# Mutations in a minibinder against an Xre/MbcA/ParS-like antitoxin

The target is an antitoxin Xre/MbcA/ParS-like toxin-binding domain-containing protein from Pseudomonadota.

Target sequence: MQKMNLEDRIALTRAVVGLLDSWGVGAAGQIALLALPAGTRPGAVRQFRQNTAFPESEQVMERIEHLIGIADALRTSYPRNAHMGNIWMNRTNHRFDDRTPLAAMLEDGLGGIIAVRTHLDCAYDWYISGSDGASR

Starting binder sequence: SEKILKKIRKLFIKMLKKREEFYDKMEKIMAKNDENEASKKELDKLYEEFFDFEEEFWDEMDALQKELAKELAQ

In silico complex, binder last:
């Protein structure tokens, strides 16, 4: 795996914080979603937004990969209005036990993040199959 | 079976048509380049209607997929 230089890590960090900001996730929620080390204070999120890279733990990087995957799936599902993905993230949803997808991720941790990503990826696969006429 | 697959295809076509309808309406409201309170309320209502429909769509799709899986297991 190719390692990122510091400048790229800072840019990635800012992009991820910006993404979570767009979903309406507060500092404590961002710390939890990213699995940042115990003791990370909410003030650290301000530094990450400005010019500080996330720790490179395997756990944090796994969280980032899934969160970016969710963002990509939302952009694909709602390509003509990116705000619709933010709305979807904050609406109660039967498939997440009548919680918002964001609440499912915050409450269920990595399992919740994977569940949200899996739902979005499966929905996209169905749209591709239907538009291709694969089932006739 | 073939009958359930036809229902699934029809449900997807209905969803695709509904998505285009909502995008057309949303884009017309946004094209006004108007950020007043009335336009925001109109957009919020359209978003709510769309996502309510989408949730119902996935509920129906899940039921049809379960029905299909049950028939194929027999």

All structures and outcomes here are model predictions, and none has been checked by experiment.

## Round 1: Phe51Ala

Phe51, in the binder's second helix, packs against target Tyr78, Met84, Ile87, Trp88 and Arg91. With alanine there, predicted affinity is far lower, and the starting design remains the current lead. No reliable pose emerges, probably because a methyl group cannot fill this largely hydrophobic site.

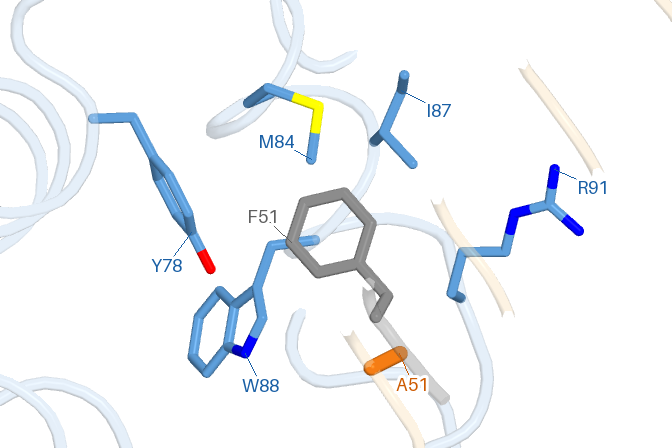
Phe51Ala beside target Tyr78, Met84, Ile87, Trp88 and Arg91, with the old side chain gray, the new one orange and target residues blue. Here and below, any dashes link polar atoms that lie close in one sampled model; some don't hold up in repeat predictions, and the text doesn't count them.

## Round 2: Glu35Asn/Trp58Leu

The binder's loop residue Glu35 has no stable target contact, while second-helix Trp58 rests against target His119, Ala123 and Trp126. The pair is predicted to bind more tightly and becomes the current lead. Asn35 stays out of contact, and Leu58 touches only Ala123. Binder Glu54 gains a hydrogen bond to target Tyr127, and binder Met61 meets Trp126. The smaller leucine may let the helix settle better, although neither mutation is tested alone.

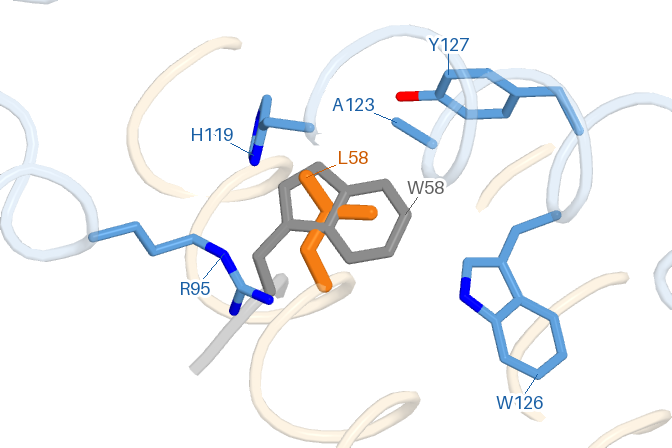
Trp58Leu with target His119, Ala123, Trp126 and Tyr127.

## Round 3: Phe22His/Tyr23Asn

In the binder's first helix, Phe22 touches target Met84, and Tyr23 touches both Arg80 and Met84. The variant ranks worse and is dropped. His22 still reaches Met84, but Asn23 keeps only Arg80. These more polar side chains probably cover the methionine less well.

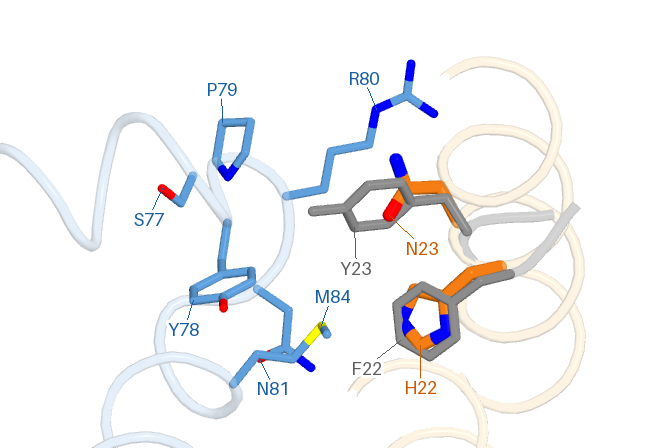
Phe22His/Tyr23Asn near target Arg80, Asn81 and Met84.

## Round 4: Tyr23Phe

This mutation removes just the hydroxyl from binder Tyr23, which lies against target Arg80 and Met84. It is expected to reduce affinity and is not kept. Phe23 retains Met84 but loses Arg80, suggesting that the hydroxyl helps the ring engage the arginine.

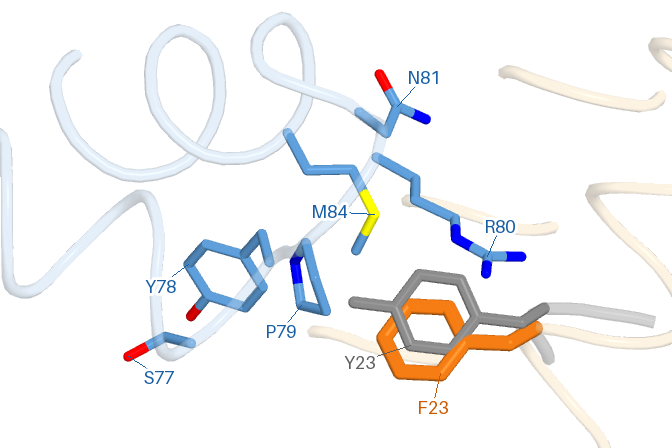
Tyr23Phe near target Arg80 and Met84.

## Round 5: Glu20Ala/Phe50Met

First-helix Glu20 forms a salt bridge with target Arg80, and second-helix Phe50 packs on target Tyr78 and Met84. Predicted affinity is much lower, so the current lead stands. Neither replacement holds a stable contact, and binder Tyr23 also loses Arg80 and Met84. New contacts elsewhere apparently cannot offset the missing charge pair and aromatic packing.

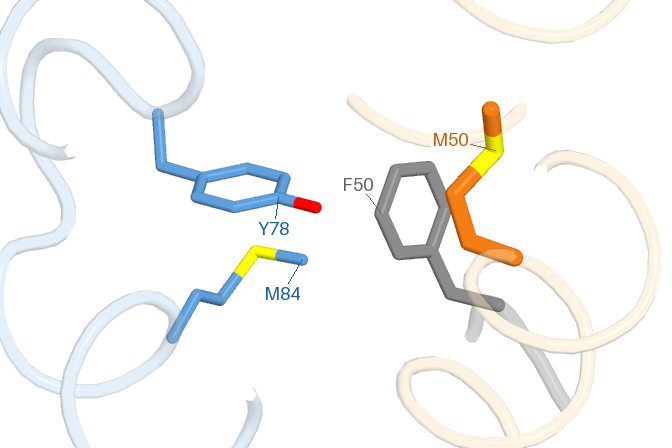
Phe50Met with target Tyr78 and Met84.

## Round 6: Phe12Tyr/Glu54Ala

Phe12, in the first helix, lies against target Trp126, Tyr127 and Gly130. Glu54, in the second, hydrogen-bonds to target Tyr78 and Tyr127. The combination ranks far worse and is discarded. Tyr12 only grazes the target, Ala54 makes no lasting contact, and binder Arg19, Tyr23 and Phe50 all lose packing. Removing the carboxylate may loosen the surrounding interface, though Tyr12 could also contribute.

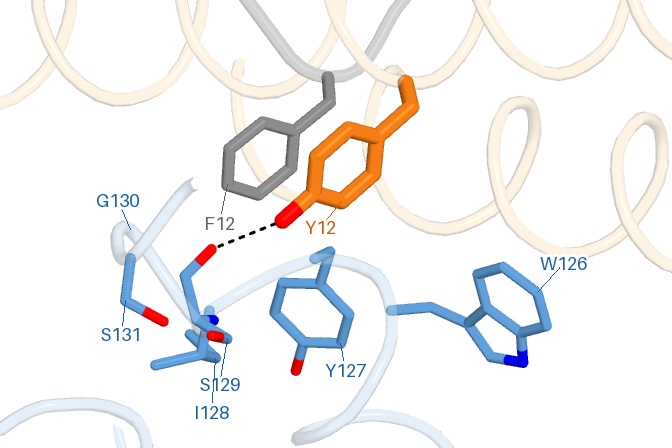
Phe12Tyr beside target Trp126, Tyr127, Ser129 and Ser131.

## Round 7: Tyr47Arg/Met61Gln

Second-helix Tyr47 hydrogen-bonds to target Asn81 and packs on His83, Met84 and Ile87, while binder Met61 touches target Trp126. This variant is predicted to bind much more weakly and is set aside. Arg47 keeps Met84 and Ile87 but loses Asn81 and His83, and Gln61 stays on Trp126. A flexible, charged chain is probably a poor substitute for the ring, though the two effects are not separated.

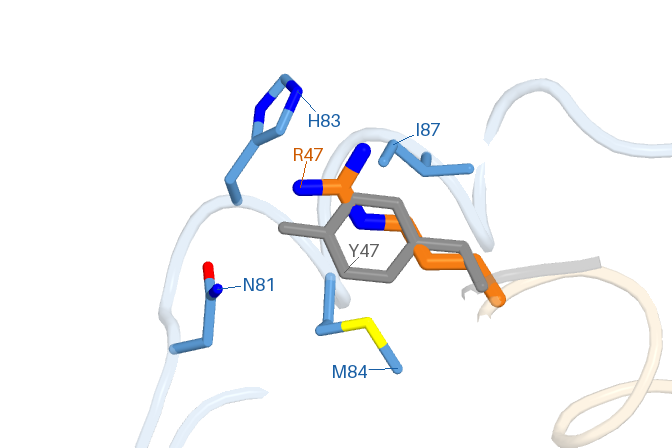
Tyr47Arg with target Asn81, His83, Met84 and Ile87.

## Round 8: Phe51Asp

Aspartate replaces the binder ring that sits among target Tyr78, Met84, Ile87, Trp88 and Arg91. The mutation is predicted to be very harmful and is rejected. As with alanine, the model finds no dependable pose. Even with Arg91 nearby, a short, charged side chain seems unsuited to this nonpolar site.

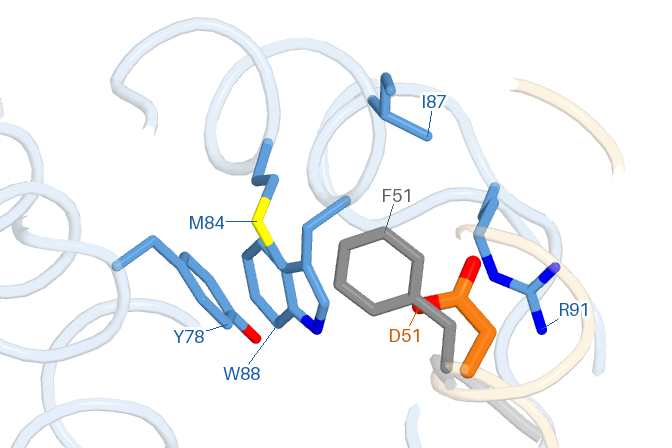
Phe51Asp, laid onto the earlier design's pose, with target Tyr78, Met84, Ile87, Trp88 and Arg91.

## Round 9: Met26Phe/Met30Asp

In the first helix, Met26 packs on target Asn81, which Met30 only brushes. Together the mutations are expected to reduce affinity, and the current lead is unchanged. Phe26 hardly reaches Asn81, and Asp30 has no stable contact. Binder Phe12 and Arg19 lose packing on target Trp126 and Tyr127, respectively, hinting at a shift along the helix.

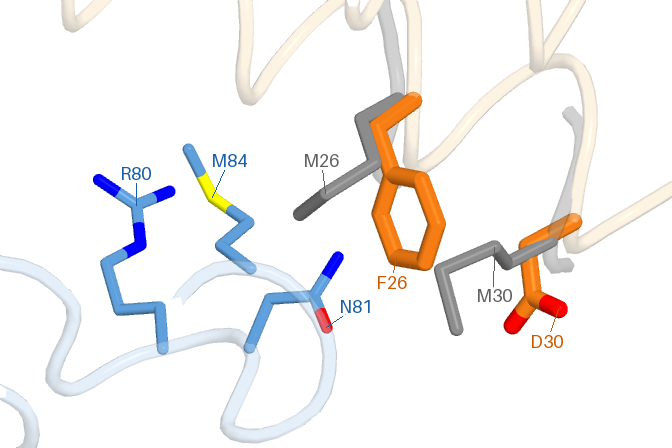
Met26Phe/Met30Asp near target Arg80, Asn81 and Met84.

## Round 10: Phe51Leu/Met61Leu

Leucine replaces both binder Phe51, in the site around target Trp88, and binder Met61, on target Trp126. The variant ranks far worse and is dropped. Both leucines keep their predecessors' partners, but binder Glu20 loses its Arg80 salt bridge, and binder Tyr23 and Phe50 lose Met84. Leucine may fill the Phe51 site too loosely to hold its neighbors in place, although Leu61 could share the cost.

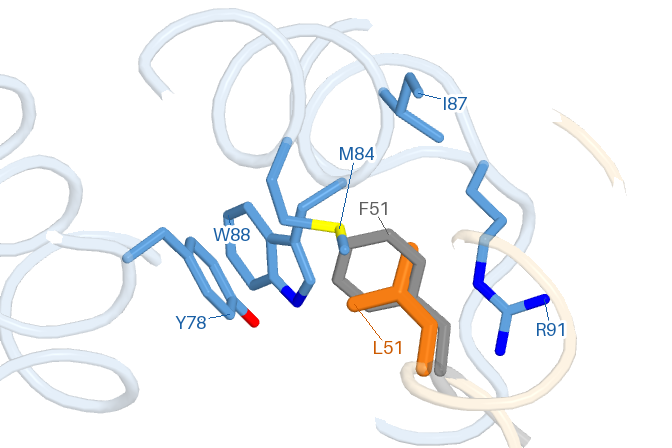
Phe51Leu with target Tyr78, Met84, Ile87, Trp88 and Arg91.

## Round 11: Arg19Tyr/Glu27Gln

First-helix Arg19 hydrogen-bonds to the backbone of target Ser77 and to Tyr127, on which it also packs. Binder Glu27 forms a salt bridge with target Arg80. Predicted affinity is lower for the pair, which is not retained. Tyr19 keeps only the Ser77 bond, and neutral Gln27 lets go of Arg80. Either loss could explain the result.

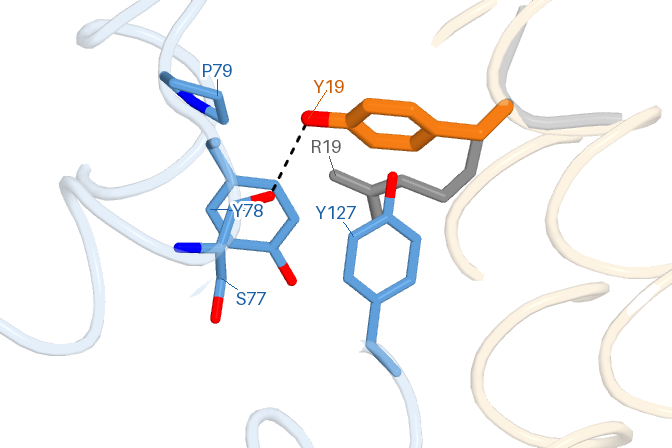
Arg19Tyr near target Ser77 and Tyr127.

## Round 12: Phe50His

Binder Phe50 rests on target Tyr78 and Met84. With histidine, the design is predicted to bind far more weakly, so the current lead stays. His50 touches only Met84, and binder Arg19 no longer packs on target Tyr127. Because methionine also lost Tyr78, this position probably needs a large, nonpolar ring.

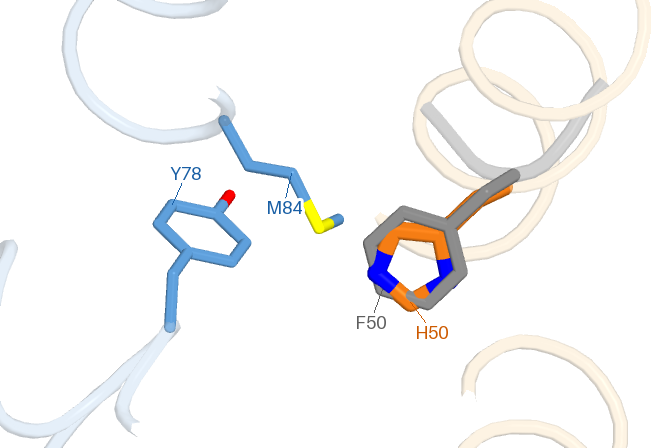
Phe50His with target Tyr78 and Met84.

## Round 13: Glu20Thr/Asp62Asn

Binder Glu20 pairs with target Arg80, while second-helix Asp62 lightly touches target Arg95. The mutations are predicted to be harmful together and are discarded. Thr20 only skims Arg80, and Asn62 has marginal contact with Arg95 and Trp126. The lost salt bridge is the likelier cause, although both mutations remove negative charge near an arginine.

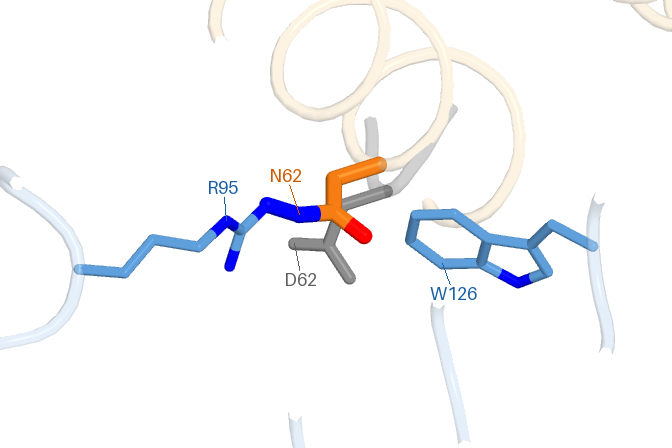
Asp62Asn beside target Arg95 and Trp126.

## Round 14: Tyr23Asp/Phe51Leu

Binder Tyr23 lies on target Arg80 and Met84, and binder Phe51 occupies the site between target Tyr78 and Arg91. Replacing both is expected to reduce affinity sharply, and the variant is rejected. No trustworthy pose results. Leu51 still allowed one in round 10, so losing both rings around Met84 may be more than the interface tolerates.

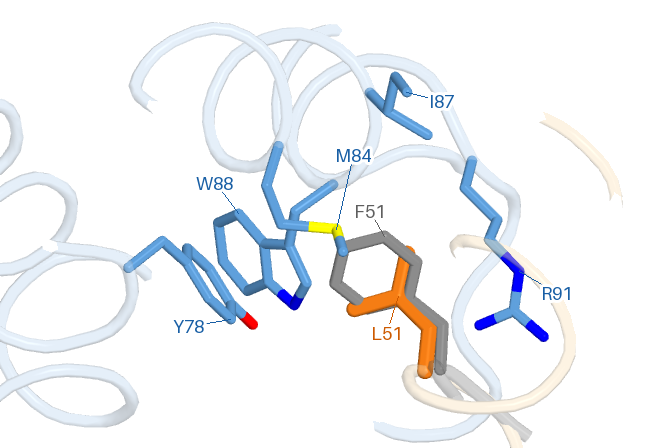
Phe51Leu with target Tyr78, Met84, Ile87, Trp88 and Arg91.

## Round 15: Phe12Arg

Binder Phe12 packs against target Trp126, Tyr127 and Gly130. Arginine here is expected to enhance affinity, and this design becomes the current lead. Arg12 hydrogen-bonds to the Trp126 backbone and still touches Gly130, while binder Leu58 gains contact with Trp126. A long hydrogen-bond donor plausibly suits the exposed carbonyls at the end of this target helix.

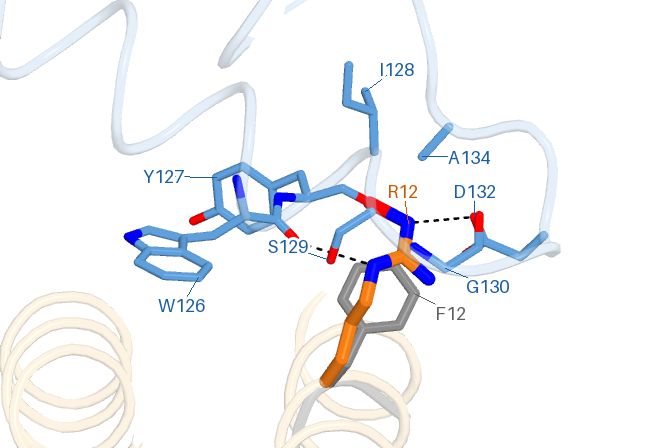
Phe12Arg near target Trp126, Tyr127, Ile128 and Gly130.

## Round 16: Glu54Asp/Glu55Asp

In the second helix, Glu54 packs on and hydrogen-bonds to target Tyr78 and Tyr127. Glu55 forms a salt bridge with target Arg91 and hydrogen bonds with His94. The shortened pair ranks better and is carried forward. Asp54 gives up Tyr78 but keeps Tyr127, while Asp55 trades His94 for a salt bridge and backbone hydrogen bond to Arg95, retaining Arg91. Binder Leu58 gains Arg95 and Tyr127, and Arg12 bonds to the target Ile128 backbone. Shorter acids may permit a closer approach, but their separate contributions are unknown.

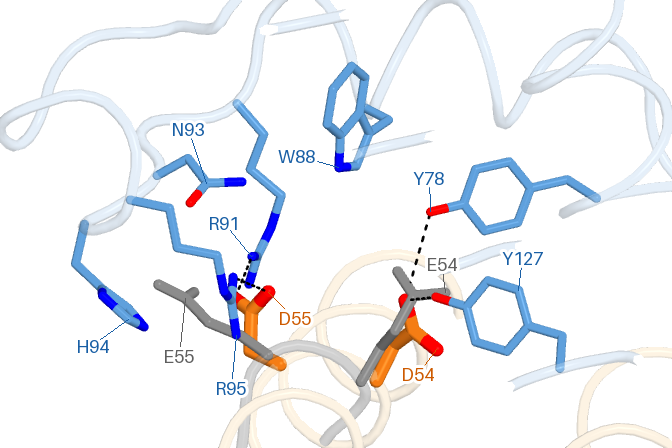
Glu54Asp/Glu55Asp with target Tyr78, Arg91, His94, Arg95 and Tyr127.

## Final design and target preferences

The best design carries Phe12Arg/Glu35Asn/Glu54Asp/Glu55Asp/Trp58Leu. It has a confidently modelled interface and is predicted to bind much more tightly than the starting design.

Final binder sequence: SEKILKKIRKLRIKMLKKREEFYDKMEKIMAKNDNNEASKKELDKLYEEFFDFDDEFLDEMDALQKELAKELAQ

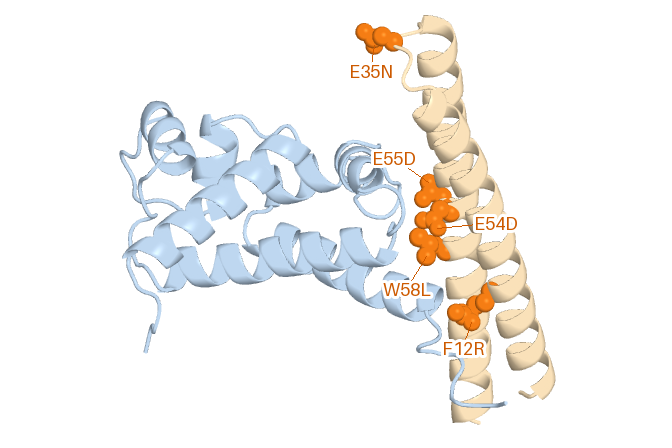
The final complex, with the target pale blue, the binder pale orange and side chains that differ from the start as orange spheres.

The predictions favor an aromatic core over the target's Tyr78, Met84, Ile87 and Trp88 surface. Binder Phe51, Phe50 and Tyr23 have the clearest support, from single mutations, while Tyr47 is supported only by a paired one.

Around that core, the favored design places acids against the target's arginines: Glu20, Asp24 and Glu27 at Arg80, Glu48, Asp52 and Asp55 at Arg91, and Asp55 and Asp59 at Arg95. Target Tyr127 takes hydrogen bonds from binder Arg19 and Asp54, and the neighboring backbone suits Arg12. A compact Leu58 and Met61 supply nonpolar packing on target Trp126.

The predictions argue against shrinking the core rings, making them more polar or removing the Tyr23 hydroxyl. Neutralizing the acid at position 20, 27 or 54 also looks unfavorable, although each such change came with another mutation.